Side-chain requirements of a minibinder against a TonB C-terminal domain-containing protein

The target is a TonB C-terminal domain-containing protein from Xanthomonadaceae, and its sequence, which may cover only one domain, is: MAMLVLACVMAPVAAQETSGIATDEALVVEDGEGGRYWSRDASVASSSVPRYPRAALVAGMTGCVNIGFIIEPDGTTSGHRVLIGKTSFTGTRRRSTVIGQFAQATVDMLKTFRYQPGPENPRRLRGFASTFADFSLEGSGGRGSECRIENLTAFMRAAAEEPLPH

The binder is an 81-residue miniprotein with the starting sequence: EIEIPAKELVELLRELFREYAGIDLDESDLEFLEDFFNPDADDEDDDDDFSLPVPFEDGIYRIRLRFENGVWRLRIELIRR

The two are predicted to dock like this:
């Protein structure tokens, strides 16, 4: 009895609001689907590698991020947000700072991207995509696998089902 | 091993990277690093311990930084001559 009442009262609106992006209004773009909805426009010059932030390099900061973003109808990117952040630092404040540095560098790269609609999206409906970036120093080994998302749809569904921490 | 204030640590890094890597840190870089290393930030962190190799005159040195009990401690080691 009590479990059914709780499920009815708490379920749908809060989970959707905590995901932060109206992904039910956007096509999820998966890397393994060959650009069916959106693909990079190779005719537009862009960087495929984020610039290592200079202060991060000097301070020996390493890590990785995965950035989620919206592909707008004009092929530009917007709504960039951190989906995953990892770093070698253990302190909460320093972890957050380092992840922020790498996130901004990755967002700066993503702002240079231009997308074109894929064959299954001639109407240019908004897309939601993600990309990861690895920030490693020579000899340290990459952490990129820790920030990879194999199935973005499943990732977003799992995130929407997580309640607020308490 | 010596205790080092955040401002002195940042100045040391600035000089090392300018001299040996050709990297000139600007004012915003220095401001960020001073805040990053600031021990007075309300931070409940565990110890941090990291290092980086720096070429210096007659060898390769490792700068080791250890954060413990609210203080940064600096250690310089020769790795290879």
């Amino acid at each position: 009895m009590a479990m059914l009442v709780l499920a009815c009262v708490m379920a749908p609106v809060a989970a959707q609001e905590t995901s932060g992006i109206a992904t039910d209004e956007a096509l999820v773009v998966e890397d393994g689907e060959g650009g069916r909805y959106w693909s990079r426009d190779a005719s537009v010059a862009s960087s495929s590698v984020p610039r290592y932030p200079r202060a991060a390099l000097v301070a020996g900061m390493t890590g990785c991020v995965n950035i989620g973003f919206i592909i707008e109808p004009d092929g530009t990117t917007s709504g960039h947000r951190v989906l995953i952040g990892k770093t070698s630092f253990t302190g909460t404040r320093r972890r957050s700072t380092v992840i922020g540095q790498f996130a901004q560098a990755t967002v700066d790269m993503l702002k240079t991207f231009r997308y074109q609609p894929g064959p299954e999206n001639p109407r240019r409906l908004r897309g939601f995509a993600s990309t990861f970036a690895d920030f490693s120093l020579e000899g340290s080994g990459g952490r990129g696998s820790e920030c990879r998302i194999e199935n973005l749809t499943a990732f977003m569904r799992a995130a929407a089902e997580e309640p607020l921490p308490h | 091993e010596i205790e080092i204030p955040a401002k002195e640590l940042v100045e040391l890094l600035r000089e090392l990277f300018r001299e040996y890597a050709g990297i000139d840190l600007d004012e915003s870089d220095l401001e960020f690093l001073e805040d990053f290393f600031n021990p007075d930030a309300d931070d409940e962190d565990d110890d941090d311990d990291f290092s980086l190799p720096v070429p210096f005159e007659d060898g390769i040195y490792r700068i080791r930084l250890r954060f413990e009990n609210g203080v940064w401690r600096l250690r310089i080691e020769l790795i290879r001559r």

The site on the target has two parts. One runs from R54 to M61 and is largely nonpolar beyond its opening arginine. The other joins a loop, S88 to G91, to a helix bearing T92, R93, R94, T97, V98 and Q101. All structures here are computed, and every binding outcome is a prediction from the modeled interface rather than a measurement. Each design is compared with the parent sequence, meaning the best one obtained up to that point.

The first design is L13T+D26L+F67L. In the binder, L13 of the first helix rests on target V58, loop residue D26 forms a salt bridge with target R54, and F67 of the second strand grazes target R94. If we introduce these mutations, the prediction is looser binding. No reliable pose emerges, so the cost cannot be divided among the three, and the parent sequence is kept.

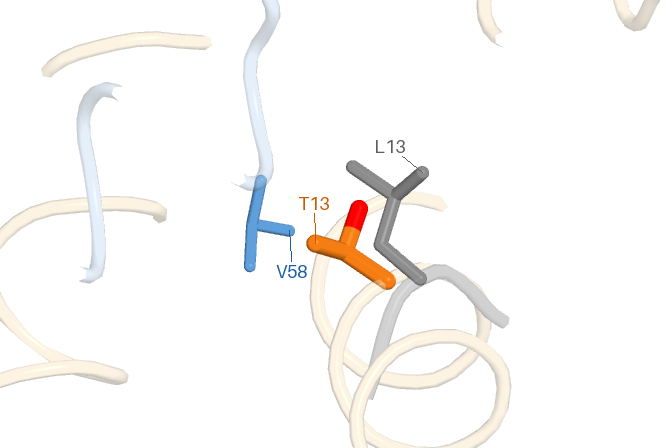
L13T near target V58, overlaid on the parent pose, with the old side chain gray, the new one orange and the target blue. The close-ups each come from a single predicted structure, whose polar contacts are dashed; the text counts only contacts that most of the models share.

The binder is next changed by F50L, where the first strand lies against target F89. What follows is a predicted enhancement of binding, and this design becomes the parent sequence. Leucine still meets F89, so the contacts do not explain the gain, although a smaller aliphatic side chain may fit more easily beside the target's ring.

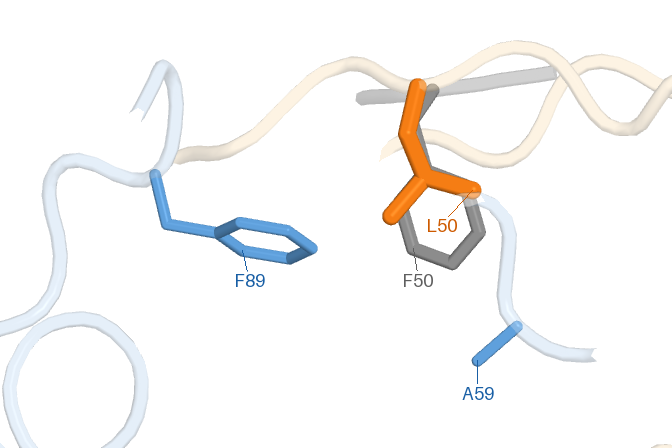
F50L with target A59 and F89.

In D24Q+F36Q+L50W, binder D24 only skims target R54 and L50 touches F89, whereas F36, on the second helix, sits among target M61, F89, R94, T97 and V98. This variant is expected to bind far more weakly than the parent sequence. It cannot be placed with confidence. Losing a ring that spans both parts of the site is a plausible cause, but the bulky tryptophan may also interfere.

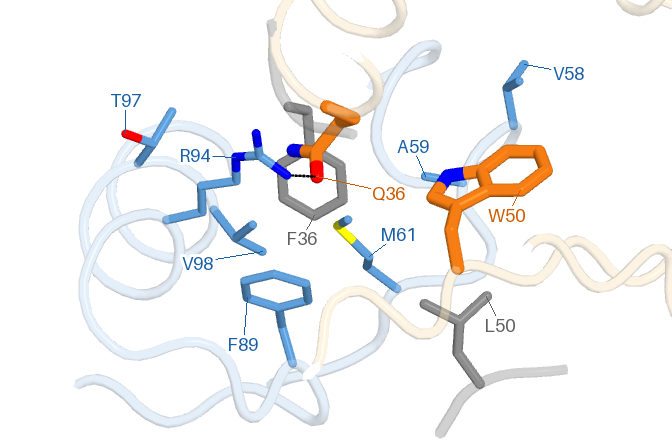
F36Q and L50W with target residues including M61, F89, R94 and V98.

The single mutation L25N replaces a binder loop leucine that leans on target R54 and V58. The computed effect is a much looser hold, with no dependable pose. Asparagine is similar in size but polar, which suggests that nonpolar contact with V58 and the stem of R54 matters here.

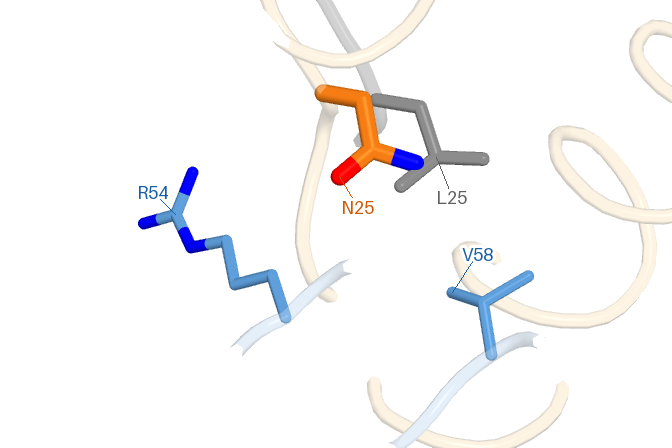
L25N with target R54 and V58.

The design F32N+L50Y alters a second-helix ring that contacts target A55, M61, T97 and Q101, along with the leucine beside target F89. If the binder undergoes both mutations, its complex is predicted to form far less readily. The geometry is left uncertain. Either a short polar group at position 32 or the return of an aromatic ring at position 50 could be responsible.

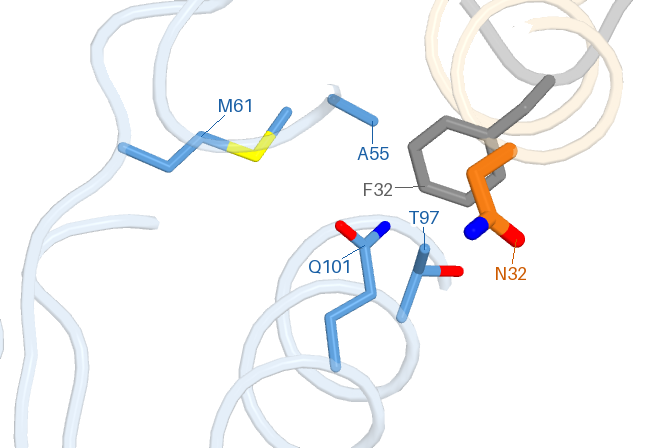
F32N with target A55, M61, T97 and Q101.

The mutation A41E affects a binder loop alanine that touches target R93. When we introduce it, predicted binding stays about steady, and the parent sequence stands. E41 finds no lasting partner. Instead, binder D40 pairs with target R93 and D43 with R93 and R94, while D42 releases R94, so the acidic loop appears to exchange salt bridges for little net benefit.

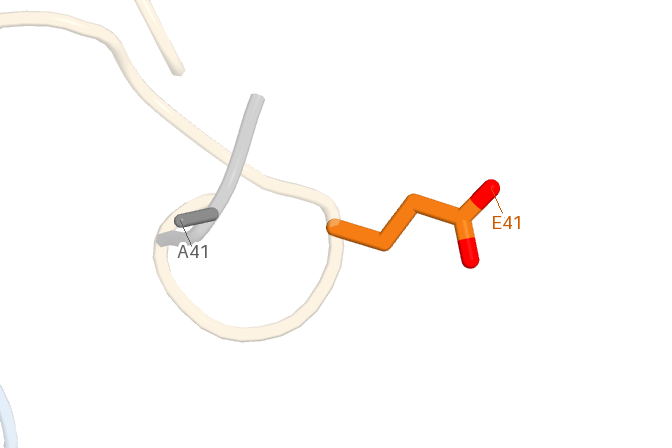
A41E, with the parent overlaid on the new pose and no target residue near enough to draw.

The binder is then changed by D29E+A41E+D46E. Beforehand, D29 of the second helix pairs with target R54, A41 touches R93, and D46 of the first strand lies on G91. Essentially no net effect on binding is predicted, and the mutations are not retained. E29 keeps the salt bridge and also lies along R54, but E41 and E46 have no stable contacts. Binder D43 gains salt bridges as D26 and D42 lose theirs, so the changes may cancel.

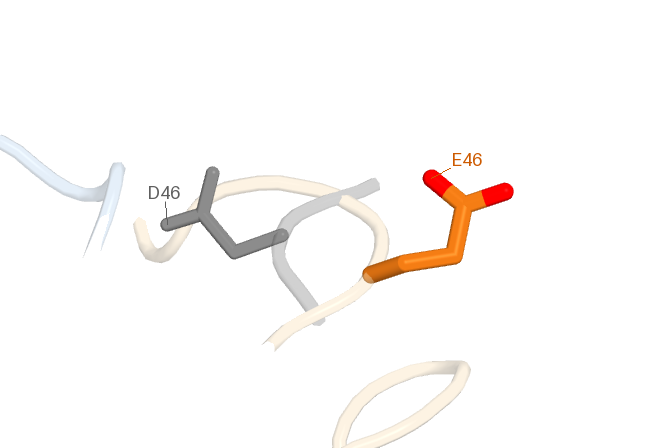
D46E, with the parent superposed on the new pose and no target residue within drawing range.

With F32L, leucine replaces the binder ring that reaches target A55, M61, T97 and Q101. The variant is expected to bind roughly on par with the parent sequence, which remains in place. L32 retains only T97 and Q101, but binder I23, D29 and F36 now meet target L57, A55 and A59, respectively, while some contacts of the acidic segment lapse. A smaller hydrophobic residue seems sufficient, perhaps because its neighbors compensate.

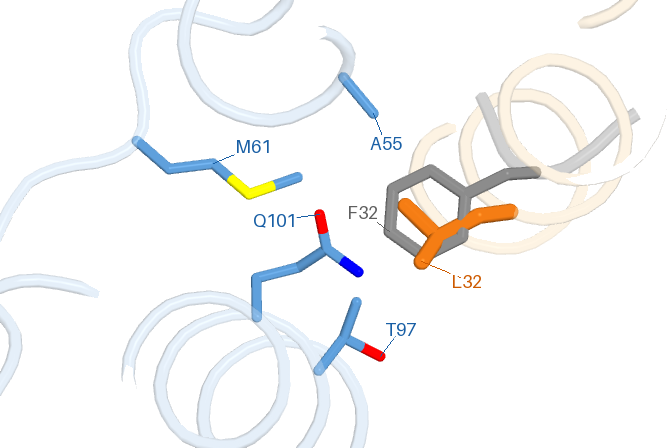
F32L with target A55, M61, T97 and Q101.

The design F32L+F37L+L52H combines that mutation with changes to binder F37, which covers target A59 from the second helix, and L52, which covers A59 and G60 from the first strand. The modeled hold is far looser, and no trustworthy pose results. Since F32L alone is tolerated, the loss probably involves F37L, L52H or both, which may leave these small target residues poorly covered.

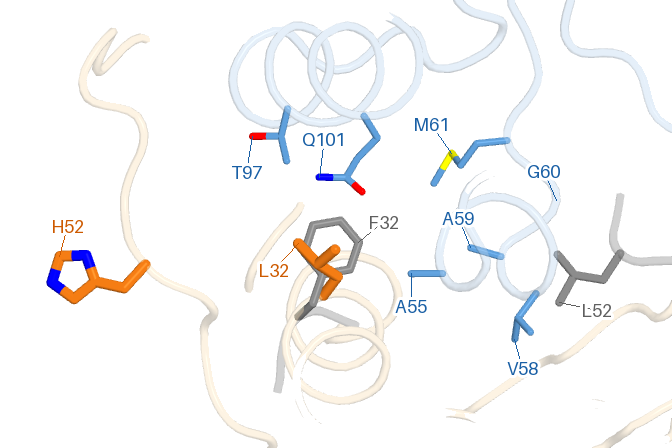
F32L and L52H with target residues including A55, A59, G60 and M61.

The mutations D29Q+F32Q+L52M affect the binder's salt bridge to target R54, its ring against A55, M61, T97 and Q101, and its leucine over A59 and G60. With all three, the complex is predicted to form much less readily. No pose is well defined. The lost charge, a polar residue at position 32 and the more flexible methionine are all possible causes.

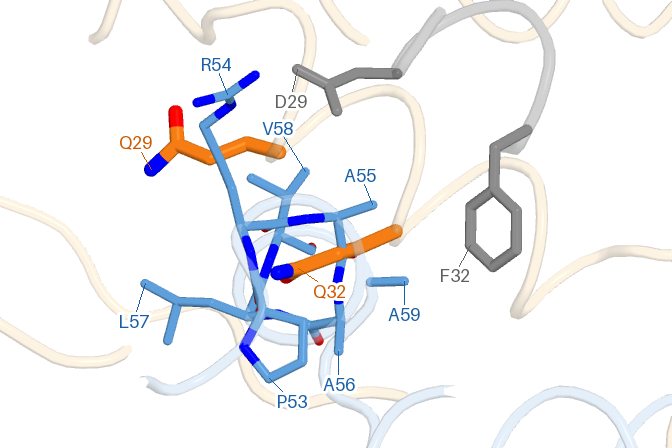
F32Q and D29Q, overlaid on the parent pose, beside target P53 to A59.

In I23M+L33I, the original loop isoleucine touches target R54 and the second-helix leucine touches target A55. If we make these conservative mutations, we see far looser predicted binding, without a credible pose. Both positions remain hydrophobic, so shape is the likelier issue: isoleucine branches close to the helix backbone, and methionine lacks branching altogether. Neither is tested alone.

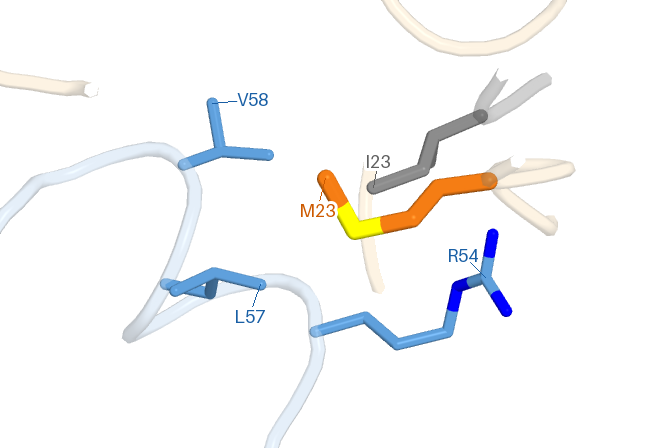
I23M with target R54, L57 and V58.

The binder is next changed by F17W+A41E+D48H. F17 of the first helix rests on target V58 and A41 on R93, while D48 of the first strand touches F89, hydrogen-bonds to T90 and pairs with R94. A large enhancement of binding is predicted, and all three mutations enter the parent sequence. In a shifted pose, W17 keeps its contact with V58 and adds a hydrogen bond to that residue's backbone. H48 bonds to the backbone of target A59 and lies against G60 and F89. E41 has no steady partner, though binder D43 again pairs with R93 and R94. As A41E alone is neutral, the gain probably comes from one or both new rings, each able to combine packing with hydrogen bonding.

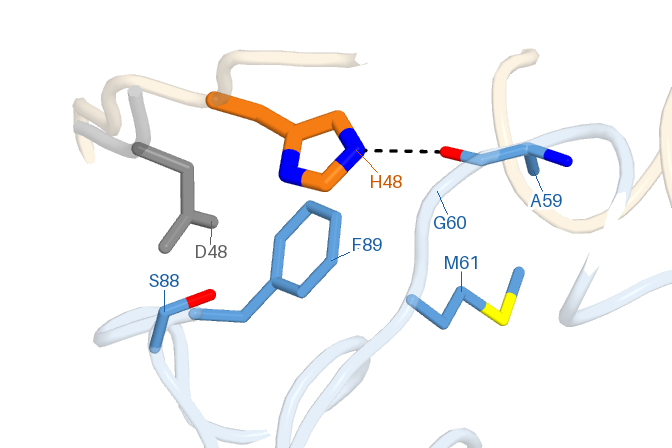
D48H, with the parent overlaid on the new pose, near target A59, G60, M61, S88 and F89.

The design E44Q+F67M alters a binder loop glutamate that touches target G91 and hydrogen-bonds to T92, plus the phenylalanine at the fringe of target R94. It is expected to bind more weakly than the parent sequence and is set aside. M67 stays marginal, whereas Q44 has no steady contact and binder F36, D40 and D43 lose interactions with target R93. This points to the missing charge unsettling the loop, although E44Q is not isolated.

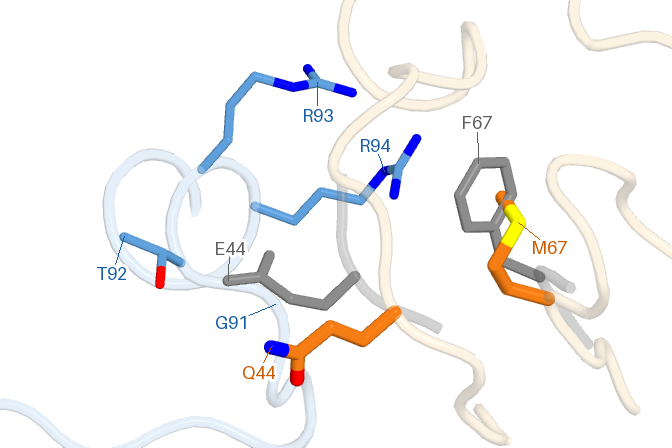
E44Q and F67M with target G91, T92, R93 and R94.

The mutations W17R+H48D remove the binder rings that bond to the backbone of target V58 and A59. The computed result is a much looser hold. R17 still touches V58 and bonds to the backbone of L57 and V58, and D48 recovers its earlier contacts, but binder E44 loses G91 and T92. Backbone hydrogen bonds from position 17 thus seem insufficient, and ring packing at one or both positions may be needed.

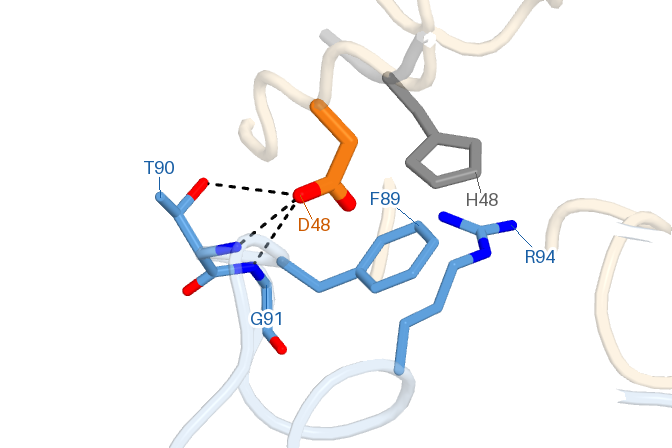
H48D, with the parent superposed on the new pose, near target F89, T90, G91 and R94.

The design D29E+D46E revisits two binder aspartates. D29 still pairs with target R54, but D46 now lies against F89 and T90 and hydrogen-bonds to T90 and G91. If the binder undergoes these mutations, its complex is predicted to form more readily, and both are kept. E29 adds packing to its salt bridge, and E46 keeps the hydrogen bonds while reaching target R94. Binder W17 gains contact with L57 but loses its backbone bond, and I23 and D26 leave R54. The same pair is neutral alongside A41E alone, so the extra reach probably helps only in the pose that accompanies F17W+D48H.

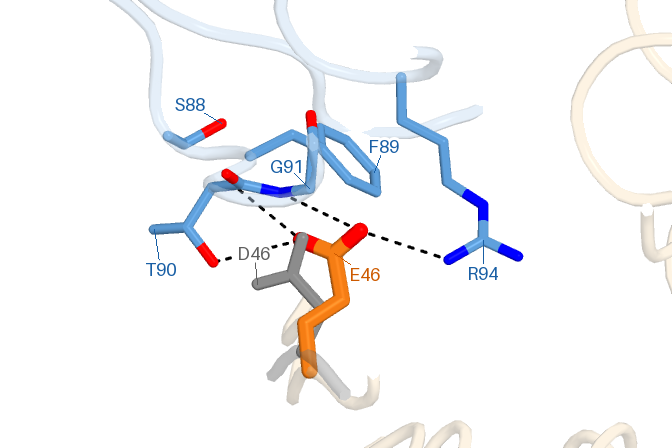
D46E with target S88, F89, T90, G91 and R94.

The best design overall is therefore F17W+D29E+A41E+D46E+D48H+F50L. It has a confidently modeled interface and is predicted to bind far better than the starting design. Its sequence is: EIEIPAKELVELLRELWREYAGIDLDESELEFLEDFFNPDEDDEDEDHDLSLPVPFEDGIYRIRLRFENGVWRLRIELIRR

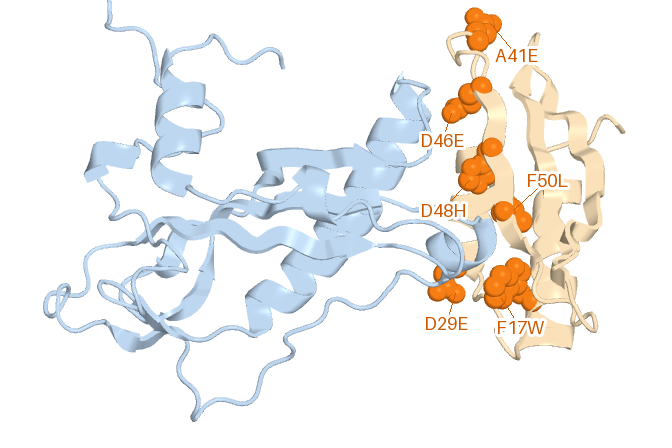
The whole final complex, with the target pale blue, the binder pale orange and side chains that differ from the start as orange spheres.

For this target, the predictions favor a closely fitted hydrophobic center. Binder L13, W17 and L25 gather around target V58, L33 and F37 cover A55 and A59, and F32 and F36 span the two parts of the site. Single mutations support a nonpolar residue at position 25, either phenylalanine or leucine at 32, and leucine over phenylalanine at 50, which finally rests on target A59. Rings able to donate hydrogen bonds are favored at 17 and 48, though only tested together.

Around this center, the predictions favor acidic side chains of sufficient reach: binder E29 for target R54, D40 and D43 for R93, D43 and E46 for R94, and E44 and E46 along T90 to T92. They disfavor asparagine at 25 and, on the weaker evidence of combined mutations, polar replacements at 13, 32, 36 and 52, large rings at 50, reshaped side chains at 23 and 33, arginine at 17 with aspartate at 48, and loss of the charge at 44.